Designing a minibinder against a DUF86 domain-containing protein

A leucine on a helix near the C-terminus marks this site, forming a hydrophobic patch with nonpolar side chains from an N-terminal helix. Acidic residues line one edge, and a lysine-bearing loop another. The target is a DUF86 domain-containing protein from Methanomicrobiales, and the binder is a helical design of 63 residues. All structures and outcomes here are computed predictions, and nothing has been measured.

Target sequence: MDTRDTRIRERILQKAEELIDRIEFIERHFSDAMLDDRILRKALYKEFQEAVEVITDICALSRRMLRSSAEDDYTNIDYLVDAKVLKPETGRDMKSANGLQNRLVHEYDGINDHTAYAAMQRLMPSMQKFIGEVLAWVGADRIIS

Starting binder: MRRRSSEEREARFLYYFQQGVEDYSEEYGLDYASRRLTSSGFIKLLRPFFPARDRRRRRRRRR

Computed backbone of the complex, before any changes:
């Protein structure tokens, strides 16, 4: 692996660590109390938005490591599914998480807090799978020699 | 909120790596298993990223 690939991989690992930290923070505080606690709810929405930003950053970096130019978030995710970095279900869920992030940024875009709660609850386990799949892929490319 | 040592950080990565290997092996079968994804191999990959505890600042080379 050349110096460029080593640096991109290091950035992916740094981002993966940030993602783990944000997901664990969300999991530690995630409860239906957020439906009645605006401060808790805003904190969890923000951490979810930041987690999705890290996921899309990892996708772009991973695509660059595959010697392909990064594009928009959805296209990068699909590229990684096609390259077997991500499972198809994981890719679909990461696109759903990206869509939820965009709606959370615009609170008045028709999403209500009960719907956001249910979606975050469903998507968080898939974010953990995303981390595992990326780490397994990064490890496989290094170890096969 | 406590700070994580290099050993704790490595263990967290190893945990997620192992989950990913198990999930991929179950769904994709032998294709992932043939890549010899082992914990010891993954730790070797992490070594430049997570050096020994005293080397958290690994840029200063030596002075």
């Amino acid at each position: 692996m050349d110096t460029r690939d080593t640096r991109i991989r290091e950035r992916i690992l740094q981002k993966a660590e940030e993602l783990i930290d944000r997901i664990e923070f969300i999991e530690r505080h995630f409860s239906d109390a957020m439906l009645d606690d605006r401060i808790l709810r805003k904190a969890l929405y923000k951490e979810f938005q930041e987690a999705v930003e890290v996921i899309t950053d990892i996708c772009a970096l991973s695509r660059r490591m595959l010697r392909s130019s990064a594009e928009d978030d959805y296209t990068n995710i699909d590229y990684l599914v096609d390259a077997k970095v991500l499972k198809p279900e994981t890719g679909r869920d990461m696109k759903s998480a990206n869509g939820l992030q965009n709606r959370l940024v615009h609170e008045y875009d028709g999403i209500n807090d009960h719907t956001a709660y249910a979606a975050m609850q469903r998507l968080m386990p898939s974010m953990q799978k995303f981390i595992g799949e990326v780490l397994a892929w990064v490890g496989a490319d290094r170890i096969i020699s | 909120m406590r700070r994580r040592s290099s050993e704790e950080r490595e263990a967290r990565f190893l945990y997620y790596f192992q989950q990913g290997v198990e999930d991929y092996s179950e769904e994709y079968g032998l294709d992932y298993a043939s890549r010899r994804l082992t914990s010891s191999g993954f730790i070797k990959l992490l070594r430049p990223f997570f050096p020994a505890r005293d080397r958290r600042r690994r840029r200063r080379r030596r002075r």

Each round mutates the parent sequence, meaning the best binder up to that point. Mutations always refer to binder positions.

1. Y16F and E27Y change binder helix 1, where Tyr16 rests on target Ile20, Gln128 and Ile131, and Glu27 forms a salt bridge with target Lys87. The mutant's predicted classification is affinity-neutral, so the parent stays. Phe16 keeps the same packing, while Tyr27 lies against target Lys87 and Pro88. The hydroxyl at 16 seems dispensable, and new packing may offset the lost salt bridge.

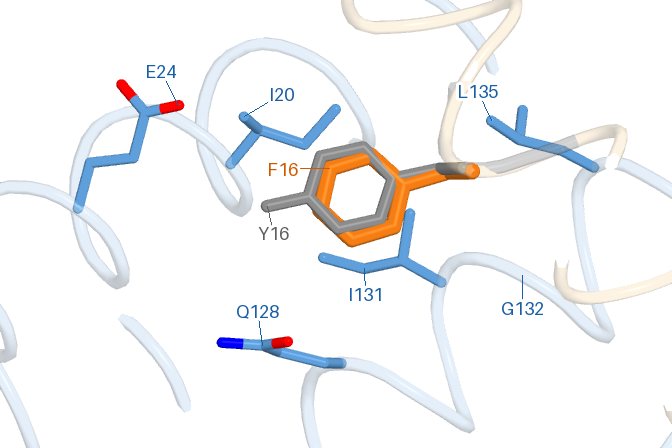
Y16F beside target Ile20, Gln128 and Ile131, with the old side chain gray, the new one orange and target residues blue. Only one of the repeated predictions is pictured each time, with dashes for its possible hydrogen bonds; the description keeps to bonds found in a majority of the models.

2. Y16P and Y28E replace the ring lying on target Ile20, Gln128 and Ile131 and the ring against target Lys87. The variant probably binds worse, according to the prediction, and is dropped. It cannot be placed on the target reliably. Proline plausibly disturbs helix 1 as well as removing packing surface, though Glu28 may contribute.

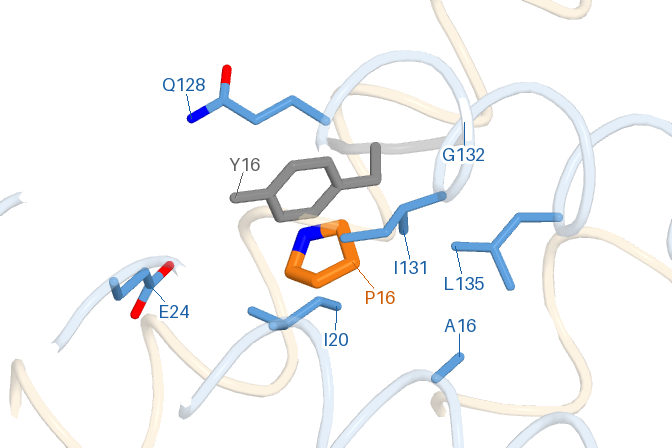
Y16P, overlaid on the parent's pose, near target Ile20, Gln128 and Ile131.

3. F50L shrinks a binder loop residue touching target Glu17, and R56K alters a helix 3 residue with no lasting target contact. Predicted binding is up against the parent, and both mutations are carried forward. Neither new side chain settles on the target. Elsewhere, binder Asp23 meets target Glu133 and binder Tyr24 hydrogen-bonds to that residue's backbone, while binder Leu45 leaves target Gly139. These distant shifts do not readily explain the gain.

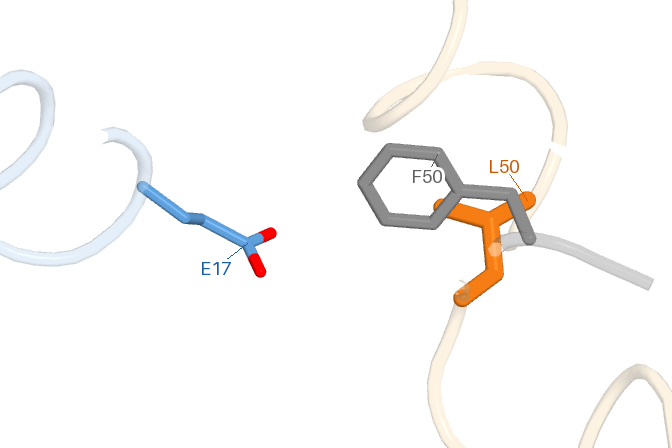
F50L near target Glu17.

4. G41N and P48R replace helix 2 residues that have no stable hold on the target. The pair appears beneficial to modelled binding and joins the parent sequence. Asn41 only grazes target Gly139 and Asp141, as Arg48 does target Thr6 and Glu10, and binder Leu45 gains packing with target Leu13. Glycine and proline both tend to destabilize helices, so a steadier helix 2 is a reasonable inference.

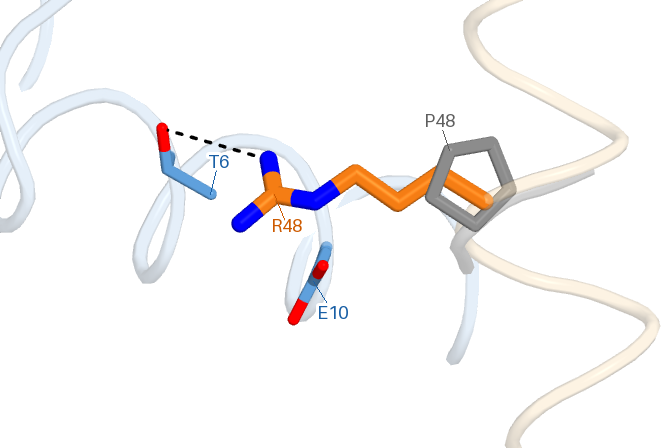
P48R near target Thr6 and Glu10.

5. D23S removes a helix 1 carboxylate that pairs with target Lys87 but also sits near the negative charge of target Glu133. With D23S, the binder is expected to bind about as tightly, and Asp23 stays. Ser23 hydrogen-bonds to target Lys87. Giving up an attraction and a repulsion together may leave little net change.

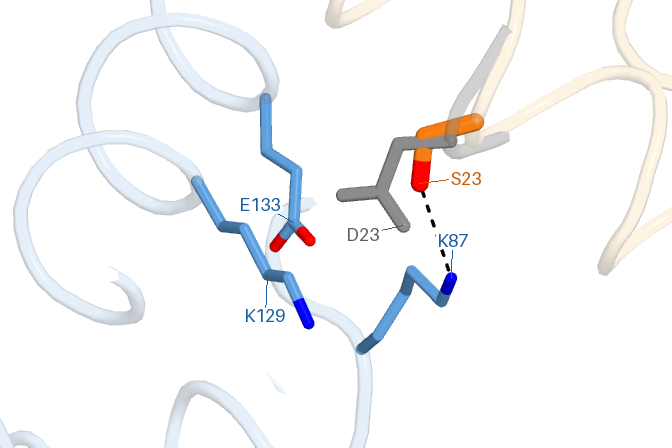
D23S among target Lys87, Lys129 and Glu133.

6. Y24R and F49Y come together. Binder Tyr24 hydrogen-bonds to the backbone of target Val85 and Glu133 and leans on Glu133 and Ala136; binder Phe49, in helix 2, covers target Glu10, Leu13 and Gln14. The prediction makes this pair likely beneficial for binding, and both are kept. Arg24 bonds to the backbone of target Lys84, while Tyr49 still covers target Leu13 and Gln14 and adds a hydrogen bond to Glu17. Binder Tyr16, Val21 and Thr38 also gain packing, and binder Asp23 loses its salt bridge. A hydroxyl-bearing ring may suit this border between nonpolar and acidic surface, but neither mutation is tested alone.

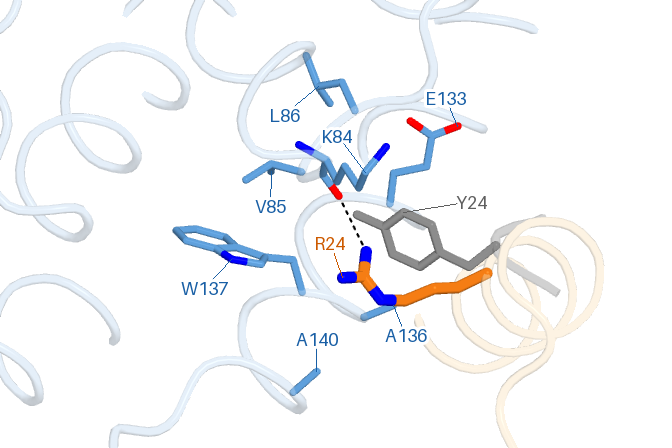
Y24R with target Lys84, Val85, Glu133 and Ala136.

7. R4Y replaces a loop arginine paired with target Asp21 and Glu24, and F42Y adds a hydroxyl to the helix 2 ring on target Leu13 and Leu135. The computed classification is affinity-reducing, and the parent stands. Tyr4 hardly reaches the acids, Tyr42 retains only target Leu135, and binder Asn41 loses packing with target Gly139. Lost charge pairing, a polar group among leucines, or both could be responsible.

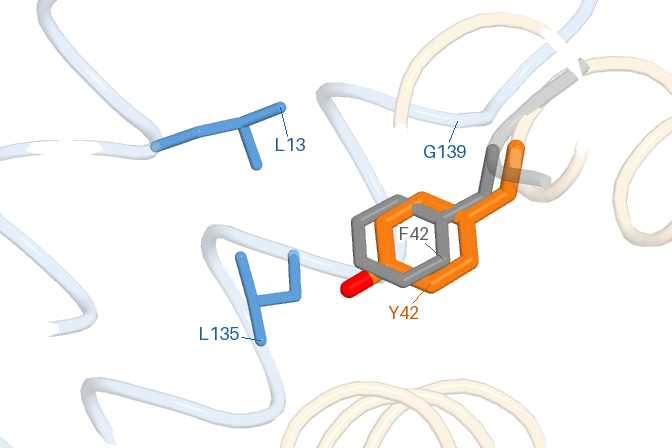
F42Y beside target Leu13, Leu135 and Gly139.

8. R24T shortens the helix 1 side chain that hydrogen-bonds to the backbone of target Lys84. As modelled, the variant probably binds about equally, so Arg24 remains. Thr24 rests against target Glu133, and binder Asp23 regains its salt bridge with target Lys87. The backbone bond therefore seems replaceable.

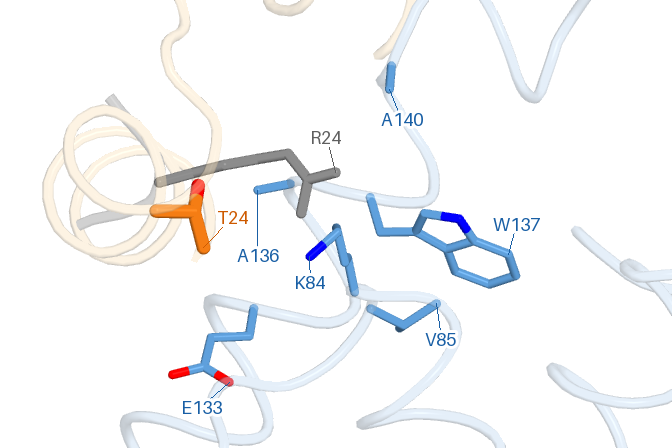
R24T with target Lys84, Val85 and Glu133.

9. Y16H and F17S alter neighbouring rings. Binder Tyr16 contacts target Ile20, Gln128 and Ile131 and by now hydrogen-bonds to Glu24, while binder Phe17 covers target Leu135 and Ala136. Predicted binding is sharply down against the parent, which is retained. No dependable binding geometry emerges. Smaller, more polar side chains probably cover the hydrophobic patch poorly, though their separate costs are unknown.

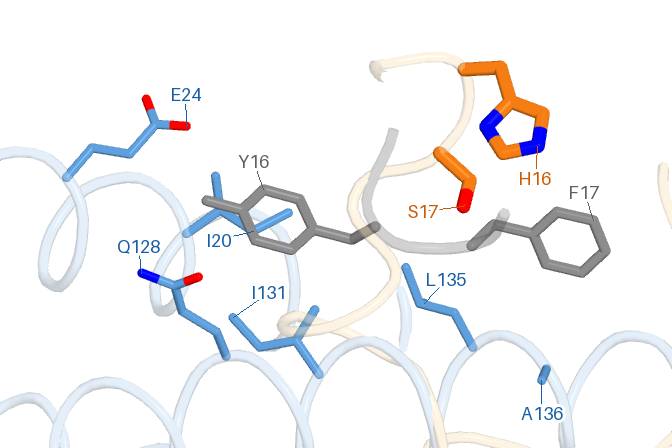
Y16H and F17S, overlaid on the parent's pose, near target Ile20, Ile131, Leu135 and Ala136.

10. Y28H changes the ring against target Lys84, and R48E reverses a charge that now touches target Thr6 and pairs with Glu10. The mutations appear inconsequential for predicted binding and are not adopted. His28 still meets target Lys84, whereas Glu48 makes no lasting contact. Binder Phe42 trades target Leu13 for Gly139, and binder Arg24 loses its backbone bond. The salt bridge from position 48 seems to add little.

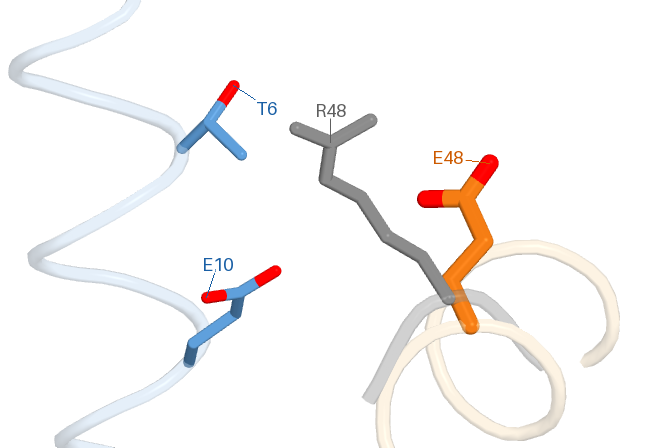
R48E near target Thr6 and Glu10.

11. T38I changes a helix 2 threonine lying over target Gly139 and Ala140. With T38I, the binder is expected to bind more tightly, and this becomes the parent sequence. Ile38 keeps those contacts and extends to target Ile144. Binder Asn41 shifts its packing from target Gly139 to Ile143, binder Phe42 picks up Gly139, and binder Arg48 loses its salt bridge. Small target residues probably leave room for a larger nonpolar side chain to reach the hydrophobic loop beyond.

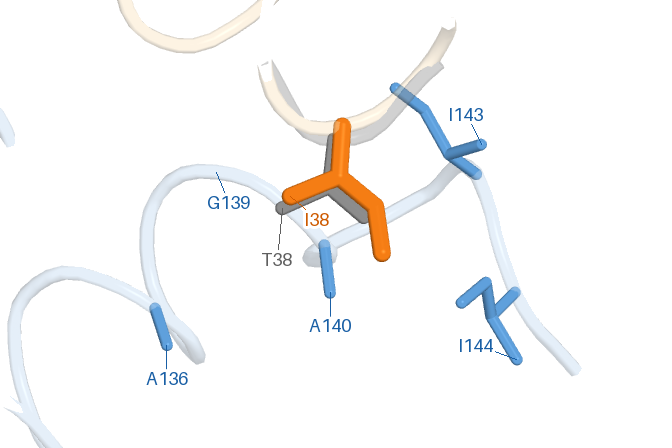
T38I with target Gly139, Ala140, Ile143 and Ile144.

12. Y16F removes the hydroxyl bonded to target Glu24, and L45V trims a helix 2 residue touching target Arg9 and Val138. Relative to the parent, the pair is likely neutral for computed binding, and it is set aside. Phe16 preserves the ring's packing. Val45 keeps only target Arg9, while binder Phe42 takes up target Val138, perhaps compensating. Again the ring at 16 seems to matter more than its hydroxyl.

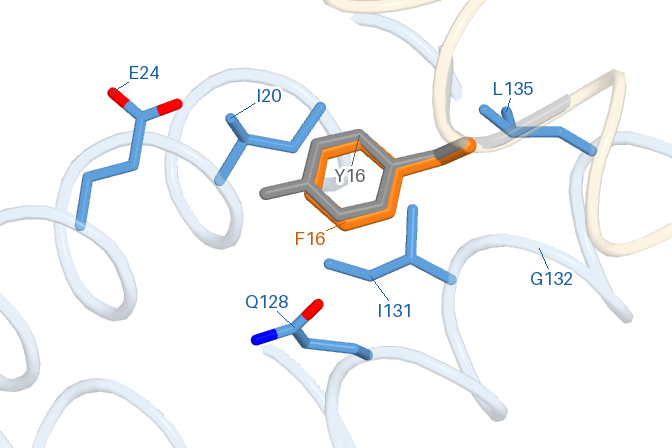
Y16F beside target Ile20, Glu24, Gln128 and Ile131.

13. F13A and V21T affect helix 1, where Phe13 spans target Leu13, Glu17, Ile20 and Leu135, and Val21 meets target Ala136. The predicted classification is strongly affinity-reducing, and the mutant is discarded. Ala13 merely brushes target Ile20 and Leu135, and Thr21 scarcely reaches Ala136. Binder Glu27, Tyr28 and Tyr49 lose contacts too. A gap left by the central ring is the likeliest cause, although Thr21 may share the blame.

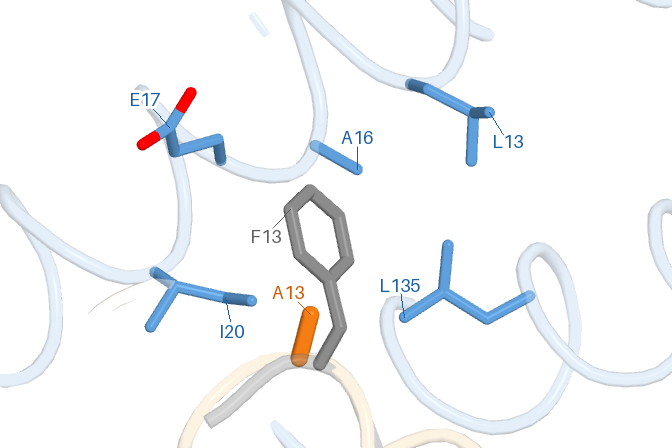
F13A among target Leu13, Glu17, Ile20 and Leu135.

14. F17M and F42L replace rings that converge on target Leu135, with Phe17 also touching target Ala136, and Phe42 target Leu13 and Gly139. The variant is predicted to bind far worse, so the parent stays. Met17 makes only glancing contact with target Leu135, and Leu42 holds that leucine alone. Hydrophobicity by itself seems insufficient: one or both positions may need a broad, rigid ring.

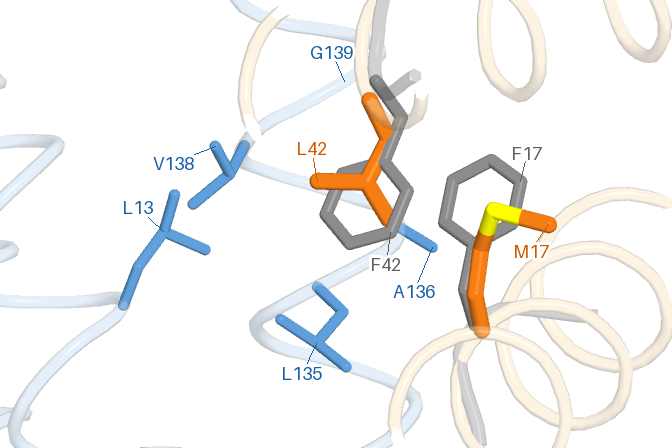
F42L and F17M around target Leu13, Leu135, Ala136 and Gly139.

15. D23Y enlarges a residue in faint contact with target Lys87, and Y49L removes the ring that covers target Leu13 and Gln14 and bonds to Glu17. Modelled binding is far down against the parent, and neither is kept. Tyr23 lies against target Lys87, Lys129 and Glu133, with a backbone hydrogen bond to Lys87. Leu49 touches target Arg9 and Leu13 but cannot bond to Glu17, which binder Arg53 now engages. Losing Tyr49 may outweigh these new contacts, or bulky Tyr23 may displace helix 1, where binder Val21 and Tyr28 lose their packing.

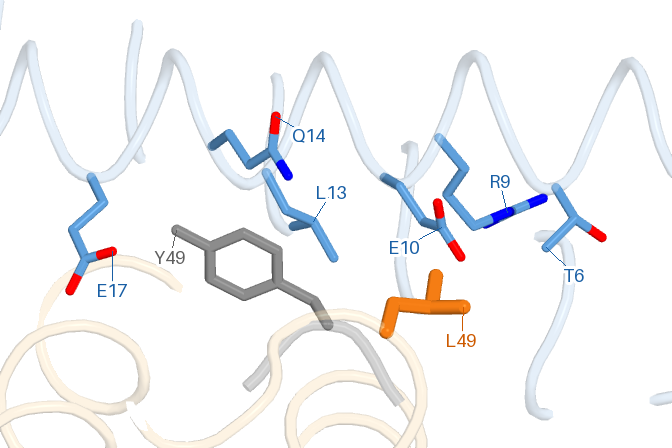
Y49L with target Arg9, Leu13, Gln14 and Glu17.

16. F42Y and L46F add bulk to helix 2, where Phe42 sits on target Leu13, Leu135 and Gly139, and Leu46 just reaches target Leu13. The pair appears highly detrimental to predicted binding and is rejected. Tyr42 keeps only target Gly139, Phe46 still only skims Leu13, and binder Ile38 loses Gly139. As in round 7, tyrosine at 42 accompanies lost leucine packing, suggesting a poorly tolerated hydroxyl, though neither round isolates it.

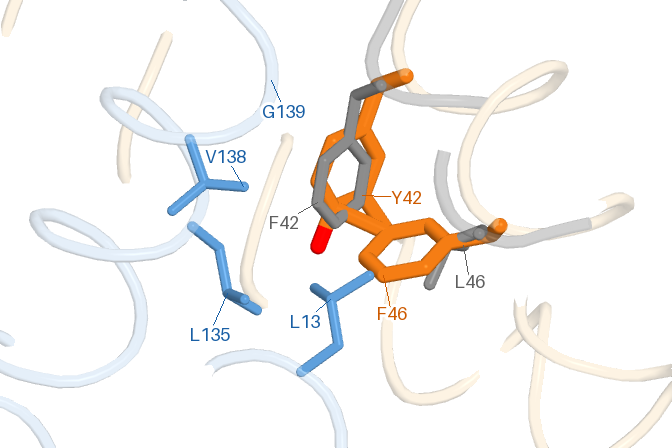
F42Y and L46F near target Leu13, Leu135, Val138 and Gly139.

17. F17L shrinks the ring on target Leu135 and Ala136, and L46R puts a charge at a position lightly touching target Leu13. With these, the binder is expected to bind much less tightly, and the parent is unchanged. Leu17 retains only target Leu135. Arg46 pairs with target Glu17, but binder Arg9 loses its bridge to that acid, and binder Arg4 its bridge to target Asp21. The new salt bridge may simply displace an old one while packing at 17 thins.

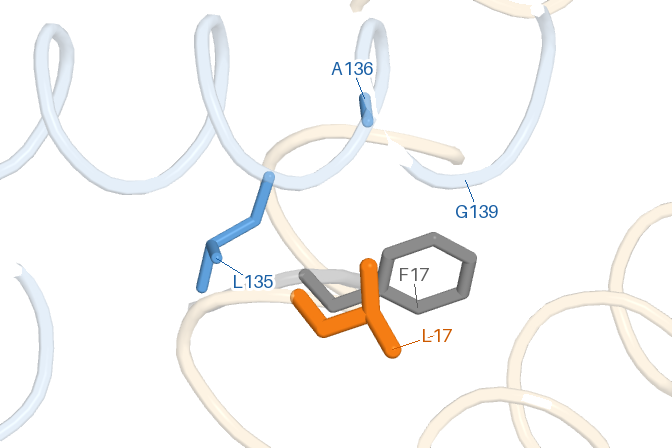
F17L beside target Leu135, Ala136 and Gly139.

18. R9K alters the helix 1 arginine paired with target Glu17, and I38G deletes the side chain over target Gly139, Ala140 and Ile144. By prediction, the pair is likely very detrimental to binding, and it is dropped. The variant's placement is too uncertain to assign contacts. Lysine preserves the charge, whereas glycine removes packing and may loosen helix 2, so I38G is the more plausible, though unproven, cause.

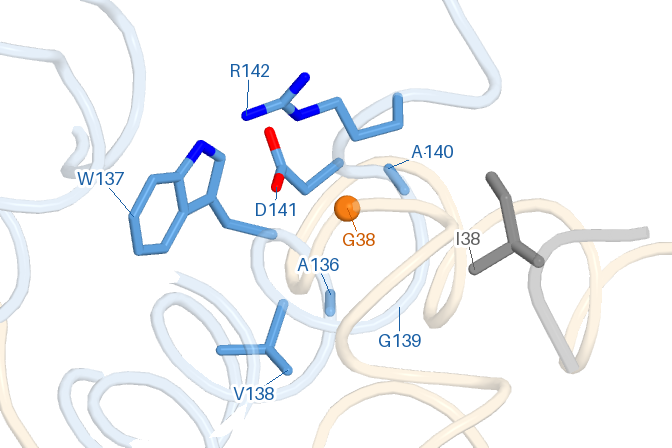
I38G, overlaid on the parent's pose, near target Val138, Gly139 and Ala140.

The best design is the one from round 11, carrying Y24R, T38I, G41N, P48R, F49Y, F50L and R56K. It is predicted to bind far better than the starting binder, and its interface is modelled with confidence.

Final binder: MRRRSSEEREARFLYYFQQGVEDRSEEYGLDYASRRLISSNFIKLLRRYLPARDRKRRRRRRR

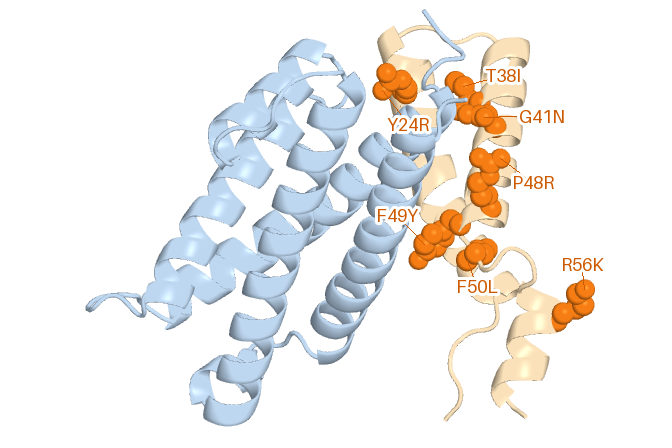
The final complex, with the target pale blue, the binder pale orange and side chains that differ from the start as orange spheres.

What does this target want from a binder? The predictions favor aromatic coverage of target Leu13, Ile20, Ile131 and Leu135, supplied by phenylalanines at binder positions 13, 17 and 42 and either tyrosine or phenylalanine at 16. They favor isoleucine at binder position 38, reaching target Ile144, which is the only gain traced to a single mutation. Along the acidic edge, the preferred design offers Tyr49 and Arg9 to target Glu17, and Arg4 and Arg12 to the region of target Asp21 and Glu24. Binder positions 23, 24, 27, 28, 45 and 48 each accept at least one substitution with little predicted change.

The predictions argue against shrinking the central rings or making them aliphatic, adding a hydroxyl at 42, and placing proline or glycine in the contacting helices. Variants with a larger residue at 46, or with Tyr23 and Leu49 together, also fare poorly. These cautions come from paired mutations, so each is an inference. Across the rounds, new salt bridges at the rim do not rescue predicted binding when the hydrophobic centre loses its packing.